# Fitting a nanobody to the surface of KdsC

The nanobody covers a patch of helices and a neighbouring loop, where hydrophobic side chains lie among acidic and basic ones. This surface belongs to the target, bacterial 3-deoxy-D-manno-octulosonate 8-phosphate phosphatase (KdsC).

Target sequence: MEDKSYKEYLEHISTFILDVDGVLTDGTVTIMTNGDMLRRMNIKDGYALKIAKDAGYNICIISGGNNLGVQKRLEGLGITDIYLGAHHKIDQFEIYLNEKSIKPENVLYMGDDIPDIPVMKLVGLPTCPQDAAIEVKGISKYVSHKLGGKGAVRDVIEQVMKVQDKWNGNFDAKYD

Starting nanobody: EVQLVESGGGLVQAGGSLRLSCVASGITSRLYILAWYRQPPGNERDWVATIGNYYIDYADSVKGRFTVSRDNAKNTLYLQMNSLEPEDTATYYCWDYARKIWGQGTLVTVSS

Co-folded model of the target and the binder:
Amino acid sequence: MEDKSYKEYLEHISTFILDVDGVLTDGTVTIMTNGDMLRRMNIKDGYALKIAKDAGYNICIISGGNNLGVQKRLEGLGITDIYLGAHHKIDQFEIYLNEKSIKPENVLYMGDDIPDIPVMKLVGLPTCPQDAAIEVKGISKYVSHKLGGKGAVRDVIEQVMKVQDKWNGNFDAKYD
Amino acid sequence: EVQLVESGGGLVQAGGSLRLSCVASGITSRLYILAWYRQPPGNERDWVATIGNYYIDYADSVKGRFTVSRDNAKNTLYLQMNSLEPEDTATYYCWDYARKIWGQGTLVTVSS
């Protein structure tokens, strides 16, 4: 492959594939006495996901964890390609790409820990939050200045959409 | 050290067929996504086909004529090329997405 500038990689992205814990969350859970494991998700990441989905980007969630609340939250944002309880993320990744006819080079992947590495080696734009594992940072083309669950997902979505001239906030929100 | 070696190129008349092979040596871990590219004389490398364990994709220019396959037991990638046209003339390379390595290439020449 030719060397490309970072902006050239952003220009080719059609698809965001995201881990949940440590990416859309801060990597913590609140453990309840009944065994429930609650997660906290970031509203600004949610806005970015919704805007990207509305603009026609593919959004896919692949997580080893399995949480109904996370699923319901993401469905509320219009995301339907949600694969929780994925023991081998790379197999689900290949199946998803095949079903949607997506090329690996058009994928931005955000992961944070060792289980993400096989997929991150295959995608056009591997990324991670600032607090990702050192091994994950070592294979990322971009390390967000934001932490997992603290805006890292919005950081990369906003960059892709701005480079592609699709980040259209309504800065003139008044009656005209 | 992982190396990719292509073979099976040669001269063939238009309408003919060839089968290319790419053997990976020095493999200590699983092969994931592999691809065929080709470089026509005086041009850039063009993508031809990609194959994983659950993924296959082809360039529009070769759909229906070329078939990519793999034999994981032999660490070998194949490209079956049928109904060859002069425009298919190129050096064909295999690519390993995870390891970011190219093979040396094998020349295919399609005469009219």

Every structure and binding outcome here is computed, and none is measured. Residues are numbered sequentially along each chain, without an antibody numbering scheme. Each variant is made from the best design so far, called the working design, and compared with it.

## 1. Y32F and Y54S

In the binder, Y32 of CDR1 rests against target I90 and L122. Y54 of CDR2 lies along target D91, E94 and I95, with a backbone hydrogen bond to E94. The double variant is predicted to be a far weaker binder and is dropped.

It has no reliable docked position. Serine removes a whole ring and phenylalanine only a hydroxyl, but their effects cannot be separated.

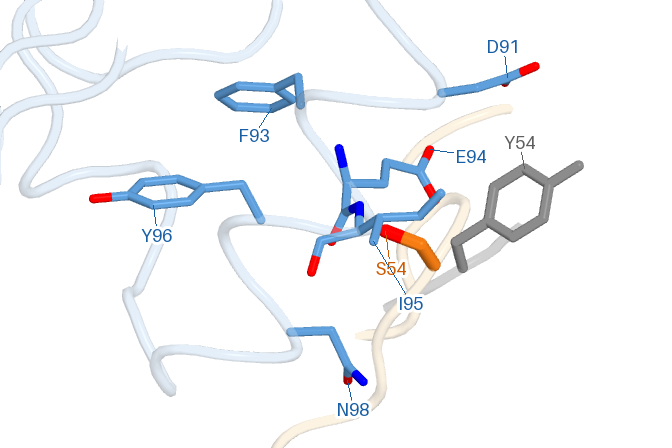
Y54S overlaid on the earlier pose near target D91, E94 and I95, with the old side chain gray, the new one orange and target residues blue. Throughout, dashed lines are the polar contacts of just the one model drawn; the text follows the consensus of the predictions, so the two can differ.

## 2. Y54R

Arginine replaces the same tyrosine, beside target D91, E94 and I95. Carrying Y54R, the modelled complex appears more stable, and this becomes the working design.

R54 keeps the backbone bond and the I95 contact, and forms a salt bridge with D91, while binder R30 loses its own bridge to that residue. A long, positive side chain plausibly suits this acidic stretch of helix.

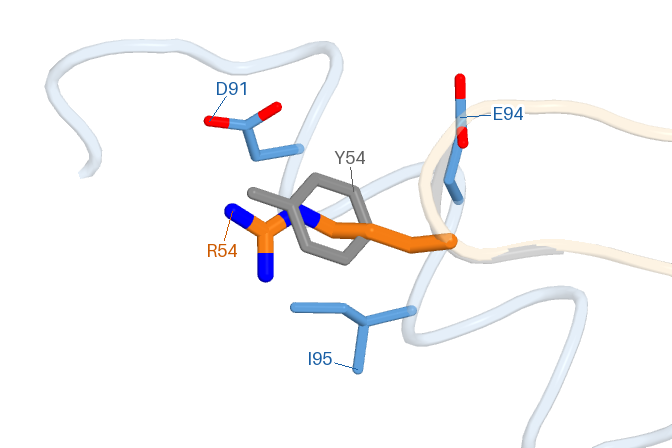
Y54R beside target D91, E94 and I95.

## 3. G52L

Binder G52, in CDR2, only grazes target E94. With leucine here, predicted affinity declines sharply, so glycine stays.

The variant cannot be placed on the target with confidence. There may be no room for a large side chain, or the loop may need glycine's backbone freedom.

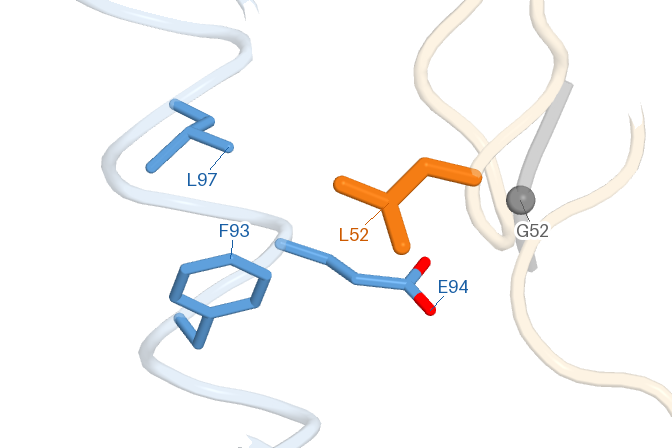
G52L overlaid on the earlier pose, with target F93, E94 and L97.

## 4. G52V

The same glycine next to target E94 now becomes valine, which is smaller than leucine. This variant is expected to bind far more weakly than the working design and is discarded.

Again no dependable complex emerges. Both results suggest that a residue with hardly any contact can matter through its size or flexibility.

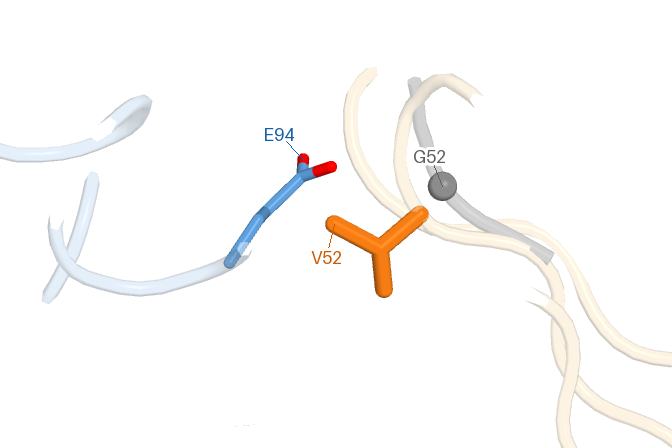
G52V overlaid on the earlier pose, next to target E94.

## 5. R54V

Valine replaces the binder arginine that bridges to target D91 and touches I95. The predicted complex appears less stable, and R54 is retained.

V54 keeps the backbone bond and touches E94 and I95, and binder R30 regains its bridge to D91. Valine probably reaches too little of the helix, since it misses D91, which both tyrosine and arginine contact in this background.

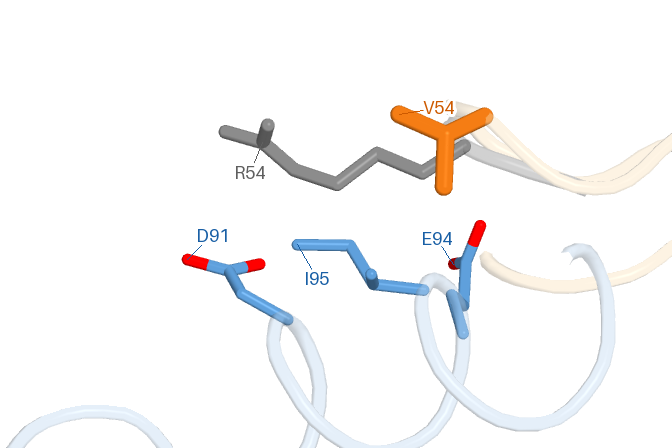
R54V with target D91, E94 and I95.

## 6. Y97L

Binder Y97, in CDR3, sits against target P104 and L122 and hydrogen-bonds to E105. For the leucine variant, computed affinity falls steeply, so tyrosine stays.

No trustworthy binding arrangement is found. Leucine is hydrophobic too, but lacks the flat ring and hydroxyl that this site may require.

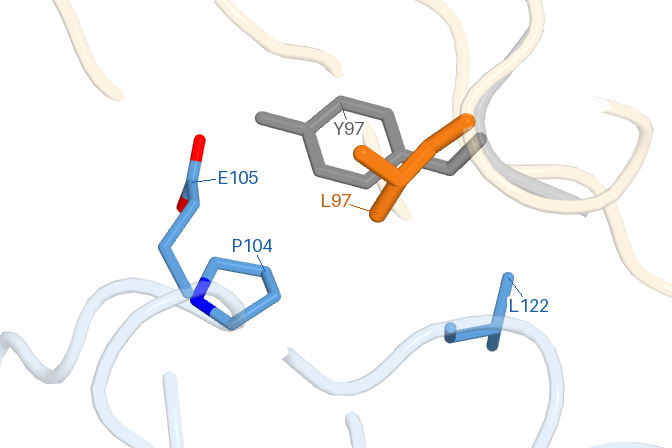
Y97L overlaid on the earlier pose, with target P104, E105 and L122.

## 7. I33L

Binder I33, in CDR1, contacts target E94 and L122, and here becomes its isomer leucine. The variant is predicted to be a far stronger binder and becomes the working design.

L33 keeps both contacts and also reaches target P104, although binder framework residue W47 loses touch with target K103. Moving the branch one carbon outward seems to fit the hydrophobic surface of P104 and L122 better.

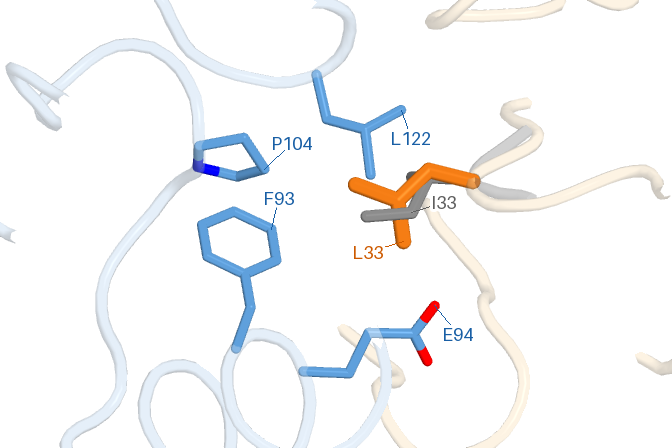
I33L among target F93, E94, P104 and L122.

## 8. Y32G and Y55W

Binder Y32 covers target I90 and L122. Y55, in CDR2, lies against target E94, L97, N98 and P104 and hydrogen-bonds to the backbone of I102. With both mutations, the modelled complex appears far less stable, and neither is kept.

The binder's placement is too uncertain to read contacts from. Stripping one ring away, enlarging the other, or both could be responsible.

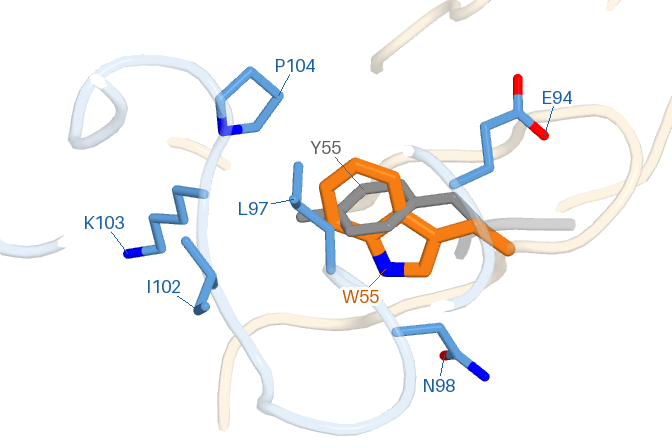
Y55W with target E94, L97, N98, I102 and P104.

## 9. Y55L

Binder Y55, which spans the target's helix and loop, now changes alone to leucine. Predicted affinity declines, so tyrosine remains.

L55 still touches target E94, L97 and N98 but loses P104 and the bond to I102. Binder Y32 also loses target L122 and binder L33 loses target E94, while the W47 contact returns. Tyrosine's reach to the loop probably helps seat its neighbours.

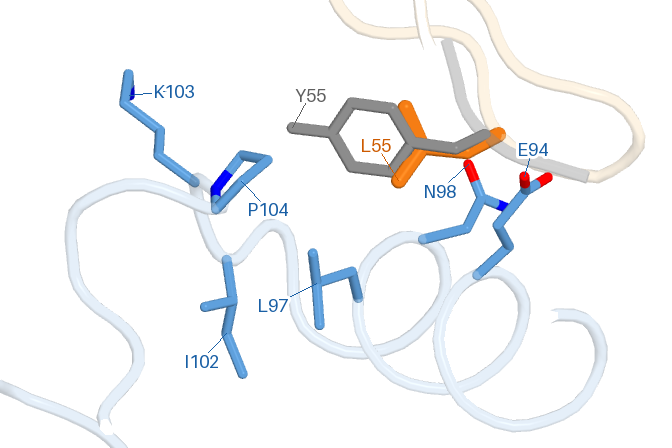
Y55L with target E94, L97, N98, I102 and P104.

## 10. A98S

Binder A98, in CDR3, leans on target K121, and serine adds a hydroxyl to it. The variant is predicted to bind about equally well, and the working design keeps alanine.

S98 only brushes target K121 and L122, which suggests that the alanine contact contributes little.

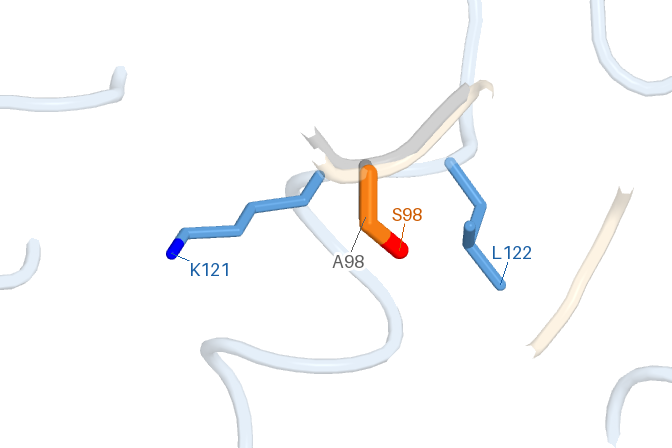
A98S near target K121 and L122.

## 11. Y32R and Y97R

Arginines replace two binder tyrosines: Y32, on target I90 and L122, and Y97, which in the current model rests on target P104. The computed complex appears far less stable, and the pair is rejected.

R32 keeps I90 and gains a salt bridge with target E94 but loses L122. R97 leaves P104 and scarcely reaches L122. The new charge pair apparently cannot repay the lost aromatic packing, though each mutation's share is unknown.

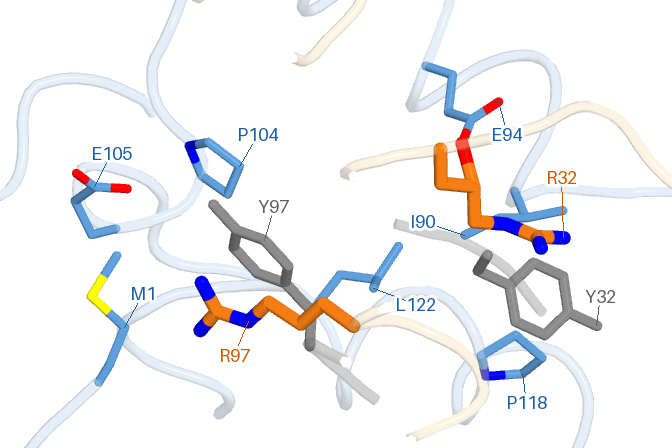
Y32R and Y97R with target I90, E94, P104, E105 and L122.

## 12. R54G and Y55D

In the current model, binder R54 touches target E94 and I95 and keeps its backbone bond, but shows no bridge to D91. Binder Y55 still spans helix and loop. With glycine and aspartate in their places, predicted affinity drops greatly, and the working design stands.

No convincing docking results. Likely causes are the loss of two large side chains and a new negative charge near target E94.

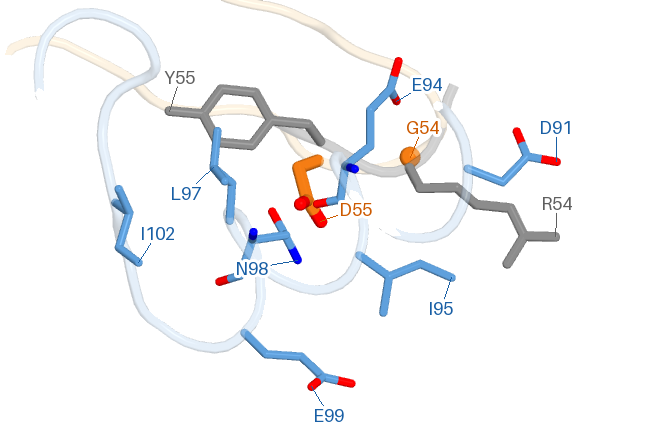
R54G and Y55D overlaid on the earlier pose, with target D91, E94, I95, L97 and N98.

## 13. S29G and R54Y

Binder S29, in CDR1, has no lasting target contact, while R54 lies on target E94 and I95. The double variant is predicted to be a stronger binder, and both mutations enter the working design.

Y54 covers target D91 as well as E94 and I95, and binder R30 recovers its salt bridge with D91. G29 makes no consistent contact. Variant 2 favors arginine over tyrosine, so either the preference shifts once L33 is present or G29 helps indirectly. The contacts do not settle which.

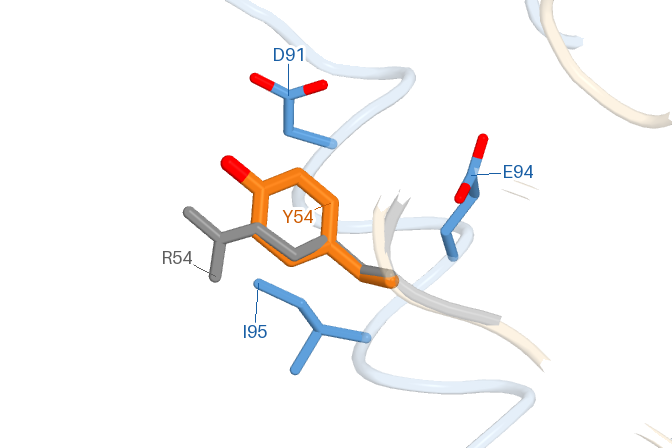
R54Y beside target D91, E94 and I95.

## 14. Y32D

Aspartate replaces the binder ring that covers target I90 and L122. Carrying Y32D, the modelled complex appears far less stable, so tyrosine stays.

D32 still touches both residues but brings a negative charge close to target E94. Repulsion, together with the cost of holding a carboxylate against hydrophobic side chains, is the likely explanation.

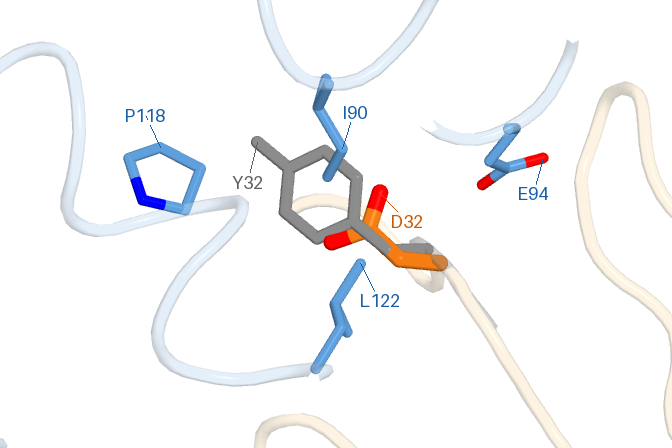
Y32D with target I90, E94, P118 and L122.

## 15. N53R and D57N

In the binder's CDR2, N53 makes a backbone hydrogen bond to target E94, and D57 forms a salt bridge with target K103. For this variant, predicted affinity holds roughly steady, and the working design is unchanged.

R53 keeps the backbone bond, while N57 only skims target S101 and K103. Binder Y37 gains a hydrogen bond to target E105 and binder W47 meets K103, but binder Y55 loses target P104. These gains and losses may cancel.

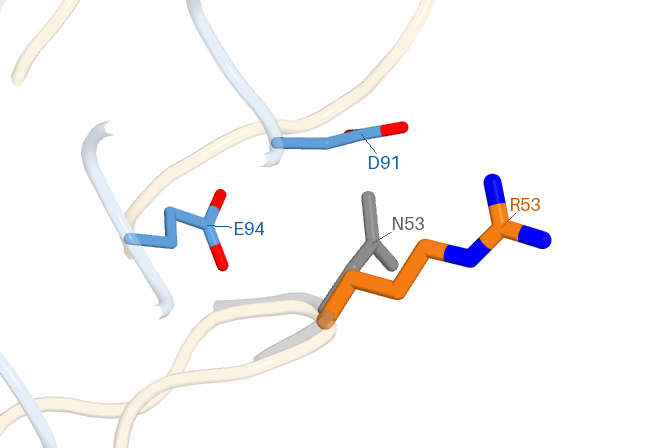
N53R near target D91 and E94.

## What this surface wants from a binder

The best design overall is variant 13: EVQLVESGGGLVQAGGSLRLSCVASGITGRLYLLAWYRQPPGNERDWVATIGNYYIDYADSVKGRFTVSRDNAKNTLYLQMNSLEPEDTATYYCWDYARKIWGQGTLVTVSS

It differs from the start only by S29G and I33L, since position 54 returns to tyrosine. It is predicted to bind far better than the start, with a confidently modelled interface.

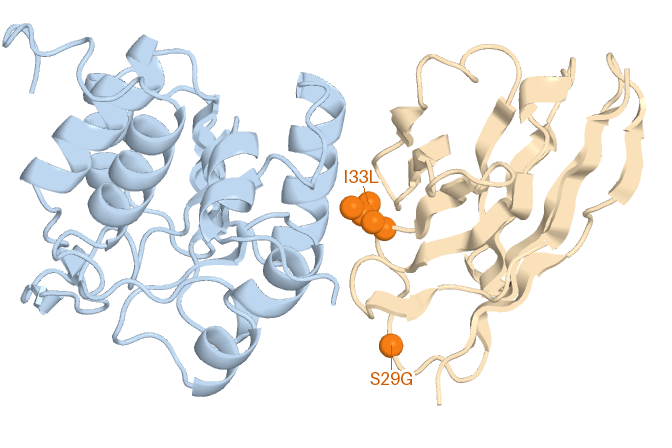
The whole final complex, with the target pale blue, the binder pale orange and the changes from the start, S29G and I33L, as orange spheres.

The predictions favor close hydrophobic and aromatic packing. Binder L33, the clearest single gain, fits against target P104 and L122. Tyrosine is favored at binder position 32 over target I90 and L122, at 55 between helix and loop, and at 97 beside target P104 and E105. Position 54 does best with a long side chain, tyrosine or arginine, and position 52 with glycine.

Backbone hydrogen bonds from binder residues 53, 54 and 56 hold CDR2 against target E94 and N98. Binder R30 and D57 add salt bridges, although each bridge is lost in a variant with no overall predicted penalty. The changes to avoid are branched side chains at 52, a negative charge at 32, and trading the interface tyrosines for smaller residues.